# Notebook: a minibinder against srtF

The target is the lantibiotic transport ATP-binding protein srtF from Bacilli.

Target sequence: MDKILSACHLSKSFGSQEVLTNINFDIQSGDIVGLIGKNGCGKTTLMKMILGLTSRTEGDIQFEGDSNYHTKRTVLNKIGFLLDCRLFEDFSAYDNLKLFSMYSSTFDRKKLDERITTLLTFVGLDNGKKPVKTYSFGMKQRLGLALALLDDPEFLILDEPFVGLDPAGVRIFLDYIVKLRQEKGVTILISSHQLHEIGEICDYFLFINEKRVEMHSKLGENKIIITLDHVVPELEECLKVLVDIKENQIILPQDVSTLNSILKLIYKYNGEIKDITIKESIEELFRGVKL
Starting binder sequence: MEERIEEILRMLGLDEDDIDPDDEELREEYEALRRALEEYFEEFPEGDRGGLRIDDLRELAIDPDGKDFEDEDEFRKFFRKRLLKRLEELR

Predicted structure:
């Protein structure tokens, strides 16, 4: 696997206020990477630094091994983004895409029309005259994705793309993200507070905490927590050699064979189950961290 | 080229036919942006890879301070000012 983006000792300050300090990470080509952390922790700042929209204070960012990619327009064409880009709400979806394309020295009206039509179909938007101001928020977000895809990027940055979407809209957008990776091999860096949803699609996570970044794989197996009304000594003796037990709670890996064994022991000693919960591994990453 | 420049200006809310002749500020903005676009298309003819990209233009629609625009006229004015600055920086 080839790395597409690399950050080495990267820092950003605005005056005296440090936002990110000594950031080190790699992103592998073709991966979907989650960028997570508390509100205001520097997620958007990091994305803006990658895009060259704000300068770094110290350290280095490399795209495809190139530290100077921000000065090379042919390399920057490989990076697309959905990031607080205001749409022209009096325009149709087509005219929004057209306006942003008209300044290109490689502008070709016929190729652009075909490209726009293809993109609008891909994101499920009509190629009519309907102004964007009449769009639902979900439709505006899908137009933003179409804009991000106009130059056929290799690396896509999505900053909070699900904000304002209902659950159905989030699912539809997730499906487009997965389709992009599967069909085109696009590398994707996505920030979101929808942790369960991005946990389904991300290969790994970059976690911003205390101005630093940690890489987390999609770690471990989930845990099953069985709460009993009480635990007789005989049952406890059997359980403690098999699984973790704390007072009246049994903690086991999410494994059917182990679960069946534990349930048989509980039944044998006439234990009564009060609750069964699944504690997901991604939720453990956020224990003690405010969102 | 003339047609493309006129279409860009019209889409950005600077239609020459609708500009009040007595609004000196708006007429100066129109003329400055028109001239900057003329110089841009002369310097970066078709096929020249030194010109603006789609993402360069999309950046102009991002407020670095995160300001939320009240109406379309405010947004168009913000975008026009940043476009003019960017075109002048390319020279």
């Amino acid at each position: 696997m080839d790395k597409i983006l690399s950050a080495c000792h990267l820092s950003k300050s605005f005056g005296s206020q440090e936002v990110l300090t000594n950031i080190n990470f790699d992103i592998q080509s073709g991966d979907i990477v989650g960028l997570i952390g508390k509100n205001g922790c520097g997620k958007t700042t990091l994305m803006k630094m990658i895009l060259g929209l704000t300068s770094r204070t110290e350290g280095d960012i490399q795209f495809e091994g190139d530290s100077n990619y921000h000065t090379k327009r042919t390399v920057l064409n490989k990076i697309g983004f959905l990031l607080d880009c205001r749409l022209f709400e009096d325009f149709s979806a087509y005219d929004n895409l057209k306006l942003f394309s008209m300044y290109s020295s490689t502008f070709d009206r016929k190729k652009l029309d075909e490209r726009i039509t293809t993109l609008l179909t891909f994101v499920g938007l009509d190629n009519g005259k309907k102004p964007v101001k009449t769009y639902s928020f979900g439709m505006k977000q899908r137009l933003g994705l179409a804009l991000a895809l106009l130059d056929d990027p290799e690396f896509l940055i999505l900053d909070e793309p699900f904000v304002g979407l209902d659950p159905a809209g989030v699912r539809i957008f997730l499906d487009y993200i997965v389709k992009l990776r599967q069909e085109k091999g696009v590398t994707i860096l996505i920030s979101s507070h929808q942790l369960h949803e991005i946990g389904e699609i991300c290969d790994y996570f970059l976690f911003i905490n205390e101005k630093r970044v940690e890489m987390h794989s999609k770690l471990g197996e989930n845990k099953i927590i069985i709460t009993l009304d009480h635990v007789v000594p005989e049952l406890e003796e059997c359980l403690k050699v098999l699984v973790d037990i704390k007072e009246n709670q049994i903690i086991l890996p999410q494994d059917v064979s182990t679960l069946n064994s534990i349930l048989k022991l509980i039944y044998k000693y006439n234990g009564e189950i009060k609750d069964i919960t699944i504690k997901e591994s991604i939720e453990e990453l956020f224990r003690g961290v405010k969102l | 080229m003339e047609e493309r420049i006129e279409e860009i200006l019209r889409m950005l809310g600077l239609d020459e036919d609708d500009i009040d002749p007595d609004d000196e500020e708006l007429r100066e903005e129109y003329e400055a942006l028109r001239r900057a676009l003329e110089e841009y298309f002369e310097e970066f003819p078709e096929g020249d890879r030194g010109g603006l990209r789609i993402d360069d233009l999309r950046e102009l629609a991002i407020d670095p301070d995160g300001k939320d625009f009240e109406d379309e006229d405010e947004f168009r004015k913000f975008f026009r000012k940043r476009l003019l600055k960017r075109l002048e920086e390319l020279r």

Every structure, contact and change in binding described here was computed by a structure prediction model scoring the interface; none was measured.

## Step 1: F79L

The mutation F79L, in the binder's helix 4, made a far poorer predicted binder, so the starting design remained the best design so far. F79 had packed against the target's F88 and F100. With L79 the model no longer placed the binder confidently, leaving no reliable new contacts to compare. Leucine is smaller and lacks an aromatic ring, which may be why it could not stand in for phenylalanine between two aromatic target residues.

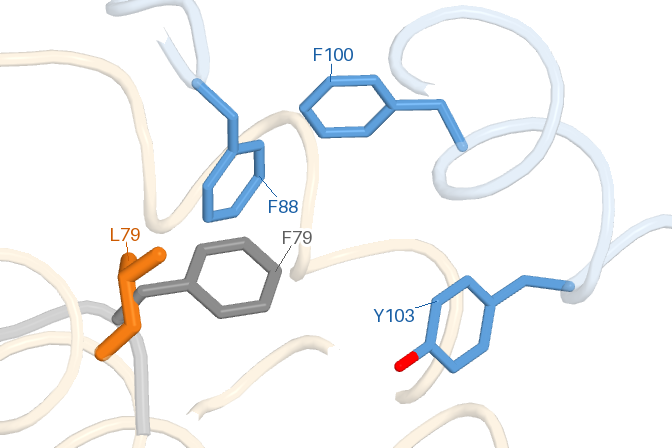
F79L in close-up, with the old side chain in gray, the new one in orange and the target's F88, F100 and Y103 in blue. These views use one predicted model apiece and draw its polar contacts as dashes; the text goes by what most predictions agree on, which may be fewer bonds.

## Step 2: G50E

G50E, in the loop between the binder's helices 2 and 3, raised the predicted affinity, and it was carried forward. The backbone of residue 50 hydrogen-bonded to the target's R73 before and after. Elsewhere, the backbone hydrogen bond from the binder's F69 to the target's R86 was lost. The gain may come from placing a negative charge near the positive R73, although no side-chain contact between the two was modelled.

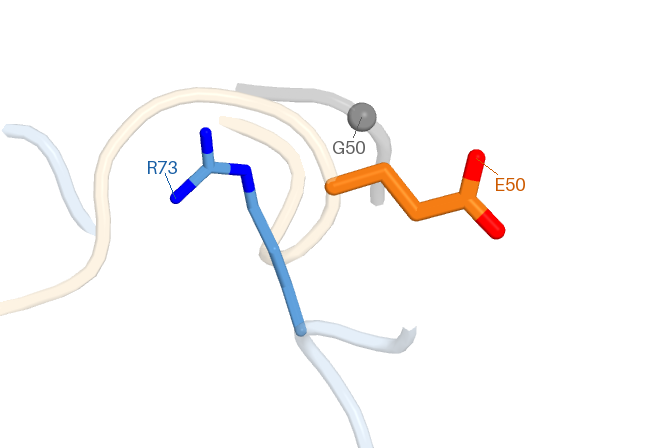
G50E in close-up, with the target's R73.

## Step 3: R53H/R58I

The pair R53H/R58I weakened the modelled interaction severely and was dropped. In the best design so far, the binder's R53, in the loop before helix 3, packed on the target's L76 and N77 but sat close to R73, a like charge. R58, in helix 3, packed on F81, F100 and L147, and its side chain hydrogen-bonded to the backbone of F81. The variant had no trustworthy pose. Isoleucine cannot make a side-chain hydrogen bond, which may have hurt at position 58, but the two mutations were not separated.

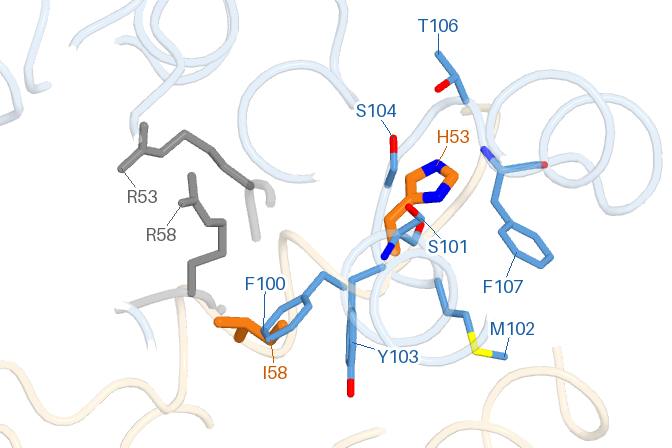
R53H and R58I, with the variant laid onto the earlier design's pose, near the target's F100, S101, M102, Y103, S104, T106 and F107.

## Step 4: E59F/L83I

With E59F/L83I, predicted affinity fell steeply, and the best design so far stayed as it was. In helix 3, E59 had packed on the target's L53; F59 reached L51, L53 and F81. In helix 4, L83 had packed on the target's Y103, whereas I83 made only slight contact with it. Nearby, the binder's L12 lost its packing on F88, and F69 lost its packing on R86. The weaker contact with Y103 may have contributed, but the contacts do not settle which mutation did the harm.

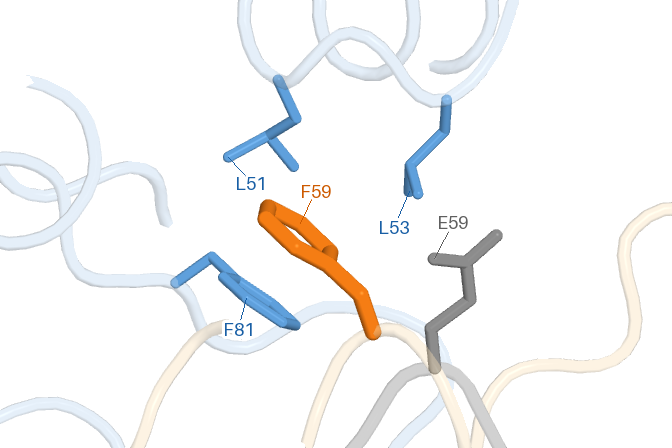
E59F in close-up, with the target's L51, L53 and F81.

## Step 5: L12Y

L12Y, in helix 1, was a much poorer predicted binder and was not kept. This is a useful surprise, because the contacts looked richer: L12 had packed on the target's F88 and L99, while Y12 kept both, added Y103 and hydrogen-bonded to it. The backbone hydrogen bond from the binder's E50 to R73 disappeared. Tyrosine is larger and more polar than leucine, which may suit this greasy spot less well, but the listed contacts alone do not explain so large a drop.

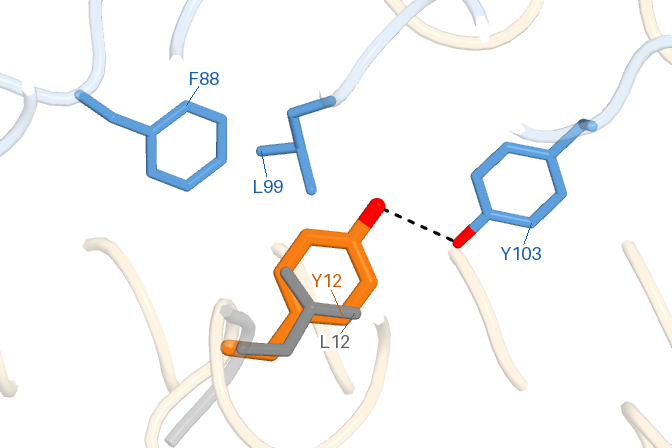
L12Y in close-up, with the target's F88, L99 and Y103.

## Step 6: E7P

E7P, also in helix 1, greatly weakened the modelled interaction, and E7 was retained. E7 had formed salt bridges with the target's K98 and R109 and packed on M102. P7 held no steady contact with the target. The binder's E3 picked up a salt bridge with R109, but nothing replaced the one with K98. The likely reason is the loss of a negative charge facing two positive ones, perhaps made worse by proline's poor fit within a helix.

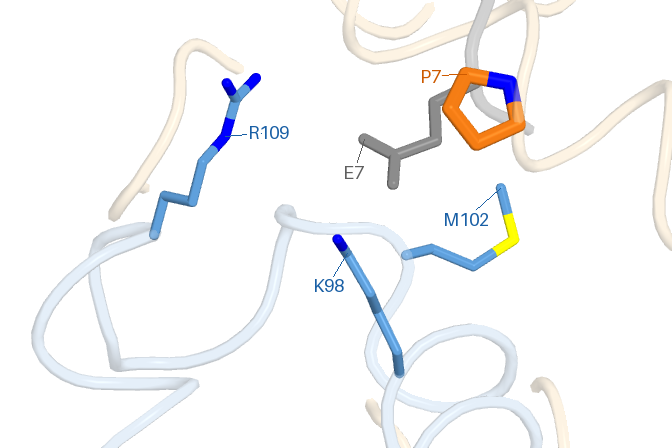
E7P in close-up, with the target's K98, M102 and R109.

## Step 7: L57I/R58Q

L57I/R58Q, two neighbors in helix 3, gave a better predicted binder and became part of the best design so far. I57 kept the packing of L57 on the target's F100 and Y103. Q58 kept F100 and L147, gave up the packing and hydrogen bond at F81, and packed on L83 and C85 instead. Glutamine is polar but carries no charge to bury, which may suit this largely nonpolar patch better than arginine. Because the mutations came together, the credit cannot be assigned to either.

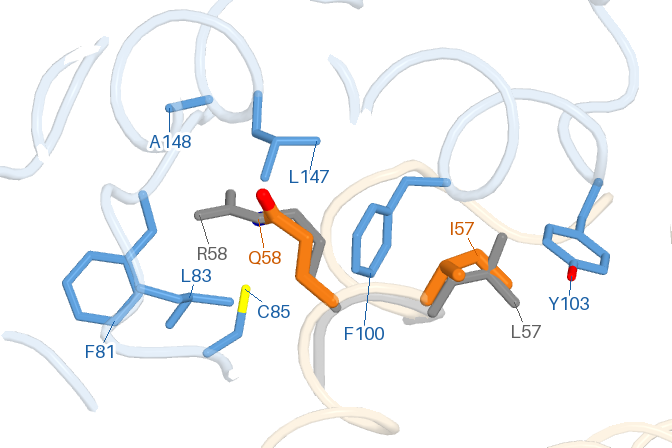
L57I and R58Q in close-up, with the target's F81, L83, C85, F100, Y103, L147 and A148.

## Step 8: L37K/F44I/D55Y

The triple change L37K/F44I/D55Y sent predicted affinity sharply down, and none of it was kept. K37, in helix 2, still packed on the target's Y103 and gained a side-chain hydrogen bond to the backbone of M102. I44, in the following loop, lost F44's slight touch on S105. At the start of helix 3, D55 had made only light contacts; Y55 packed on L51, L76 and F81 and hydrogen-bonded to the backbone of L51. Meanwhile, helix 1 lost ground: R4 no longer packed on M102 or F107, nor E7 on M102. Those losses may have outweighed the gains, though no single mutation can be blamed.

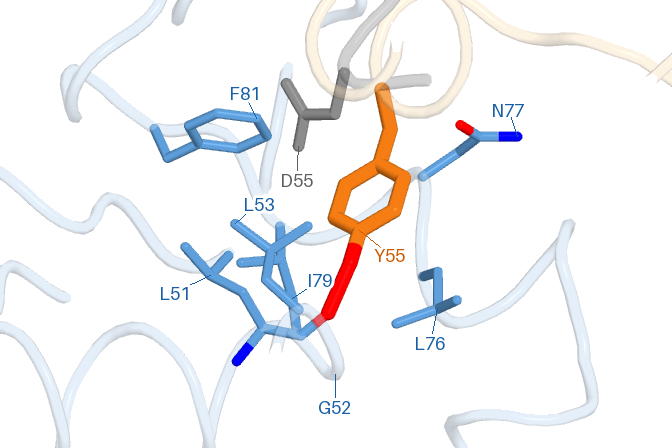
D55Y in close-up, with the target's L51, G52, L53, L76, N77, I79 and F81.

## Step 9: I54K

I54K, at the start of helix 3, was a poorer predicted binder, and I54 stayed. I54 had packed on the target's S101, L150 and D151. K54 packed on F100, L147, L150 and D151, and its side chain hydrogen-bonded to the backbone of L147. More contacts again failed to mean stronger predicted binding. A plausible cause is the cost of placing lysine's positive charge among mostly nonpolar neighbors.

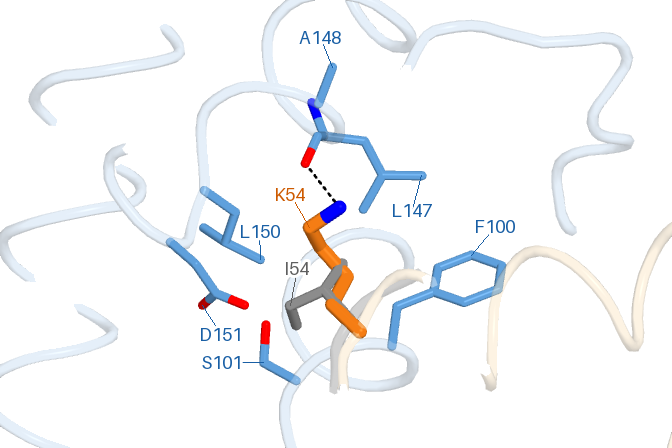
I54K in close-up, with the target's F100, S101, L147, A148, L150 and D151.

## Step 10: E46Y/E50Q/G51Y

E46Y/E50Q/G51Y, all in the loop between helices 2 and 3, made the modelled interaction far weaker, so the loop was left unchanged. Y46 packed on the target's F107, and Y51 packed on S104 and S105 with a hydrogen bond to S105; E46 and G51 had made only light contacts. Q50 lost E50's light touches on R73, T74 and S105. The binder's D48 also lost its backbone hydrogen bond to S105. Removing the negative charge near R73 may have hurt, but the three changes were not tested apart.

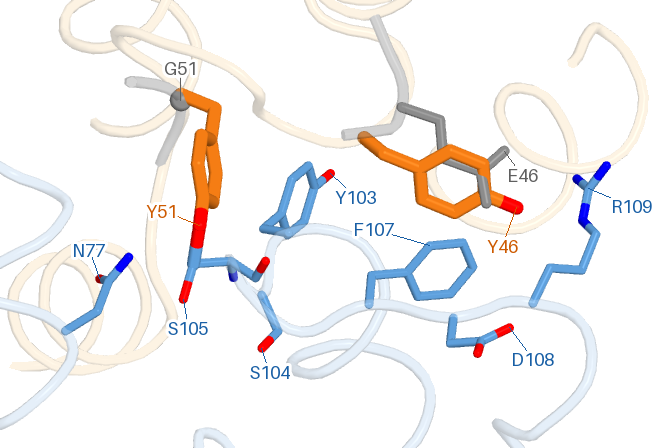
E46Y and G51Y in close-up, with the target's N77, Y103, S104, S105, F107, D108 and R109.

## Step 11: Q58I/F75Y

Q58I/F75Y was a far poorer predicted binder and was set aside. Q58 had packed on the target's L83, C85, F100 and L147, and F75, in helix 4, on R86 and F88. Neither new side chain had a dependable modelled position. Isoleucine gives up glutamine's polar group and tyrosine adds a hydroxyl to phenylalanine; either could matter, and the result does not say which did.

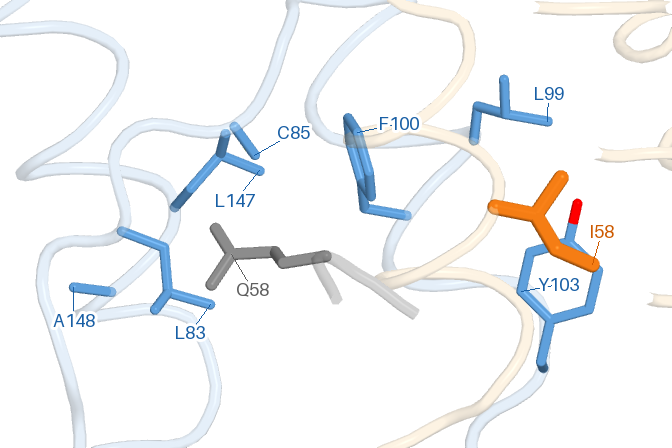
Q58I, with the variant laid onto the earlier design's pose, near the target's L83, C85, L99, F100, Y103, L147 and A148.

## Step 12: D63P

D63P, in the loop between helices 3 and 4, left predicted affinity essentially level, and the best design so far kept D63. That aspartate had no steady contact with the target, while P63 packed on R86. The binder's I54 gained packing on F100, but I62 lost its packing on L83 and C85. With little at stake at position 63 itself, these small exchanges may simply have balanced.

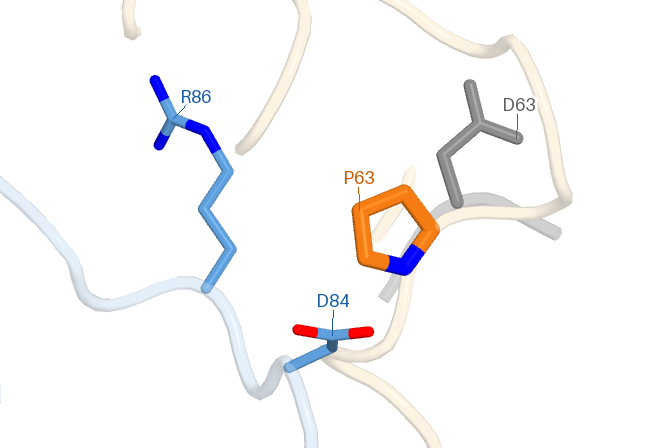
D63P in close-up, with the target's D84 and R86.

## Step 13: R49I/R53G/D55G

R49I/R53G/D55G produced a better predicted binder, and all three mutations were carried forward. In the loop, R49 had packed on the target's T106; I49 packed on T74 instead. R53 had packed on R73, L76 and N77, while G53 only grazed N77 and D151. G55 kept a faint contact with F81. Nearby, the binder's I54 gained packing on F100 and a backbone hydrogen bond to D151. Removing R53's positive charge from beside R73 may have helped, but the three effects remain entangled.

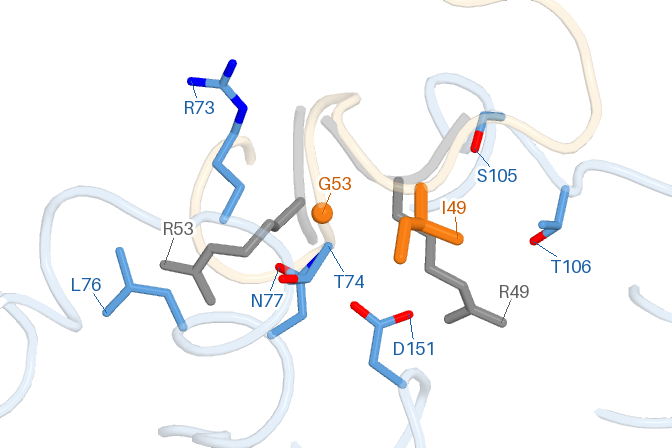
R49I and R53G in close-up, with the target's R73, T74, L76, N77, S105, T106 and D151.

## Step 14: G51P/I54A

G51P/I54A brought no real change in predicted affinity, so it was not adopted. P51 made only light contacts, as G51 had. A54 kept packing on the target's L150 and the backbone hydrogen bond to D151, but lost I54's packing on F100, S101 and L147. The binder's E50 gained a side-chain hydrogen bond to the backbone of R73, while D48 lost its backbone hydrogen bond to S105. Gains and losses may have offset one another.

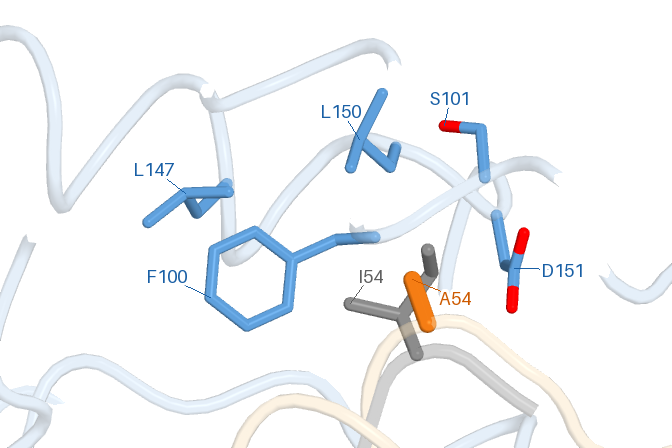
I54A in close-up, with the target's F100, S101, L147, L150 and D151.

## The resulting design

The best design overall was the one reached at step 13, carrying R49I, G50E, R53G, D55G, L57I and R58Q. It is a far better predicted binder than the starting design.

Final binder sequence: MEERIEEILRMLGLDEDDIDPDDEELREEYEALRRALEEYFEEFPEGDIEGLGIGDIQELAIDPDGKDFEDEDEFRKFFRKRLLKRLEELR

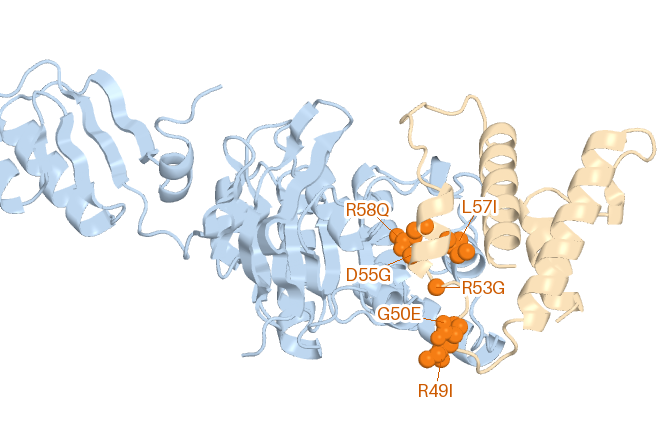
The whole final complex, with the target in pale blue, the binder in pale orange and the side chains that differ from the start as orange spheres.

## What this target wants from a binder

The predictions favor a greasy core with charges placed around it. On the binder's helix 1, leucine at 12 suits the target's F88 and L99 better than tyrosine, and glutamate at 7 answers K98 and R109; proline there is to be avoided. On helix 4, phenylalanine at 79 packs on F88, and leucine was no substitute. F75 and L83 also touch aromatic target residues, F88 and Y103, but their replacements were tested only alongside other mutations.

On helix 3, position 54 favors a nonpolar side chain over lysine; alanine appeared tolerable, though only in company with G51P. Position 57 accepts isoleucine against F100 and Y103. At 58, glutamine is the favored choice so far, and isoleucine failed in both pairs that included it.

Near the target's R73, the predictions lean toward glutamate at 50 and away from arginine at 53, the latter with less certainty because R53G arrived with two other changes. Bulk at 55 looks risky, again from a combined test.

The broader lesson is that added contacts are not enough. L12Y and I54K both gained some and still lost predicted affinity, so a new side chain should match its surroundings in size, polarity and charge.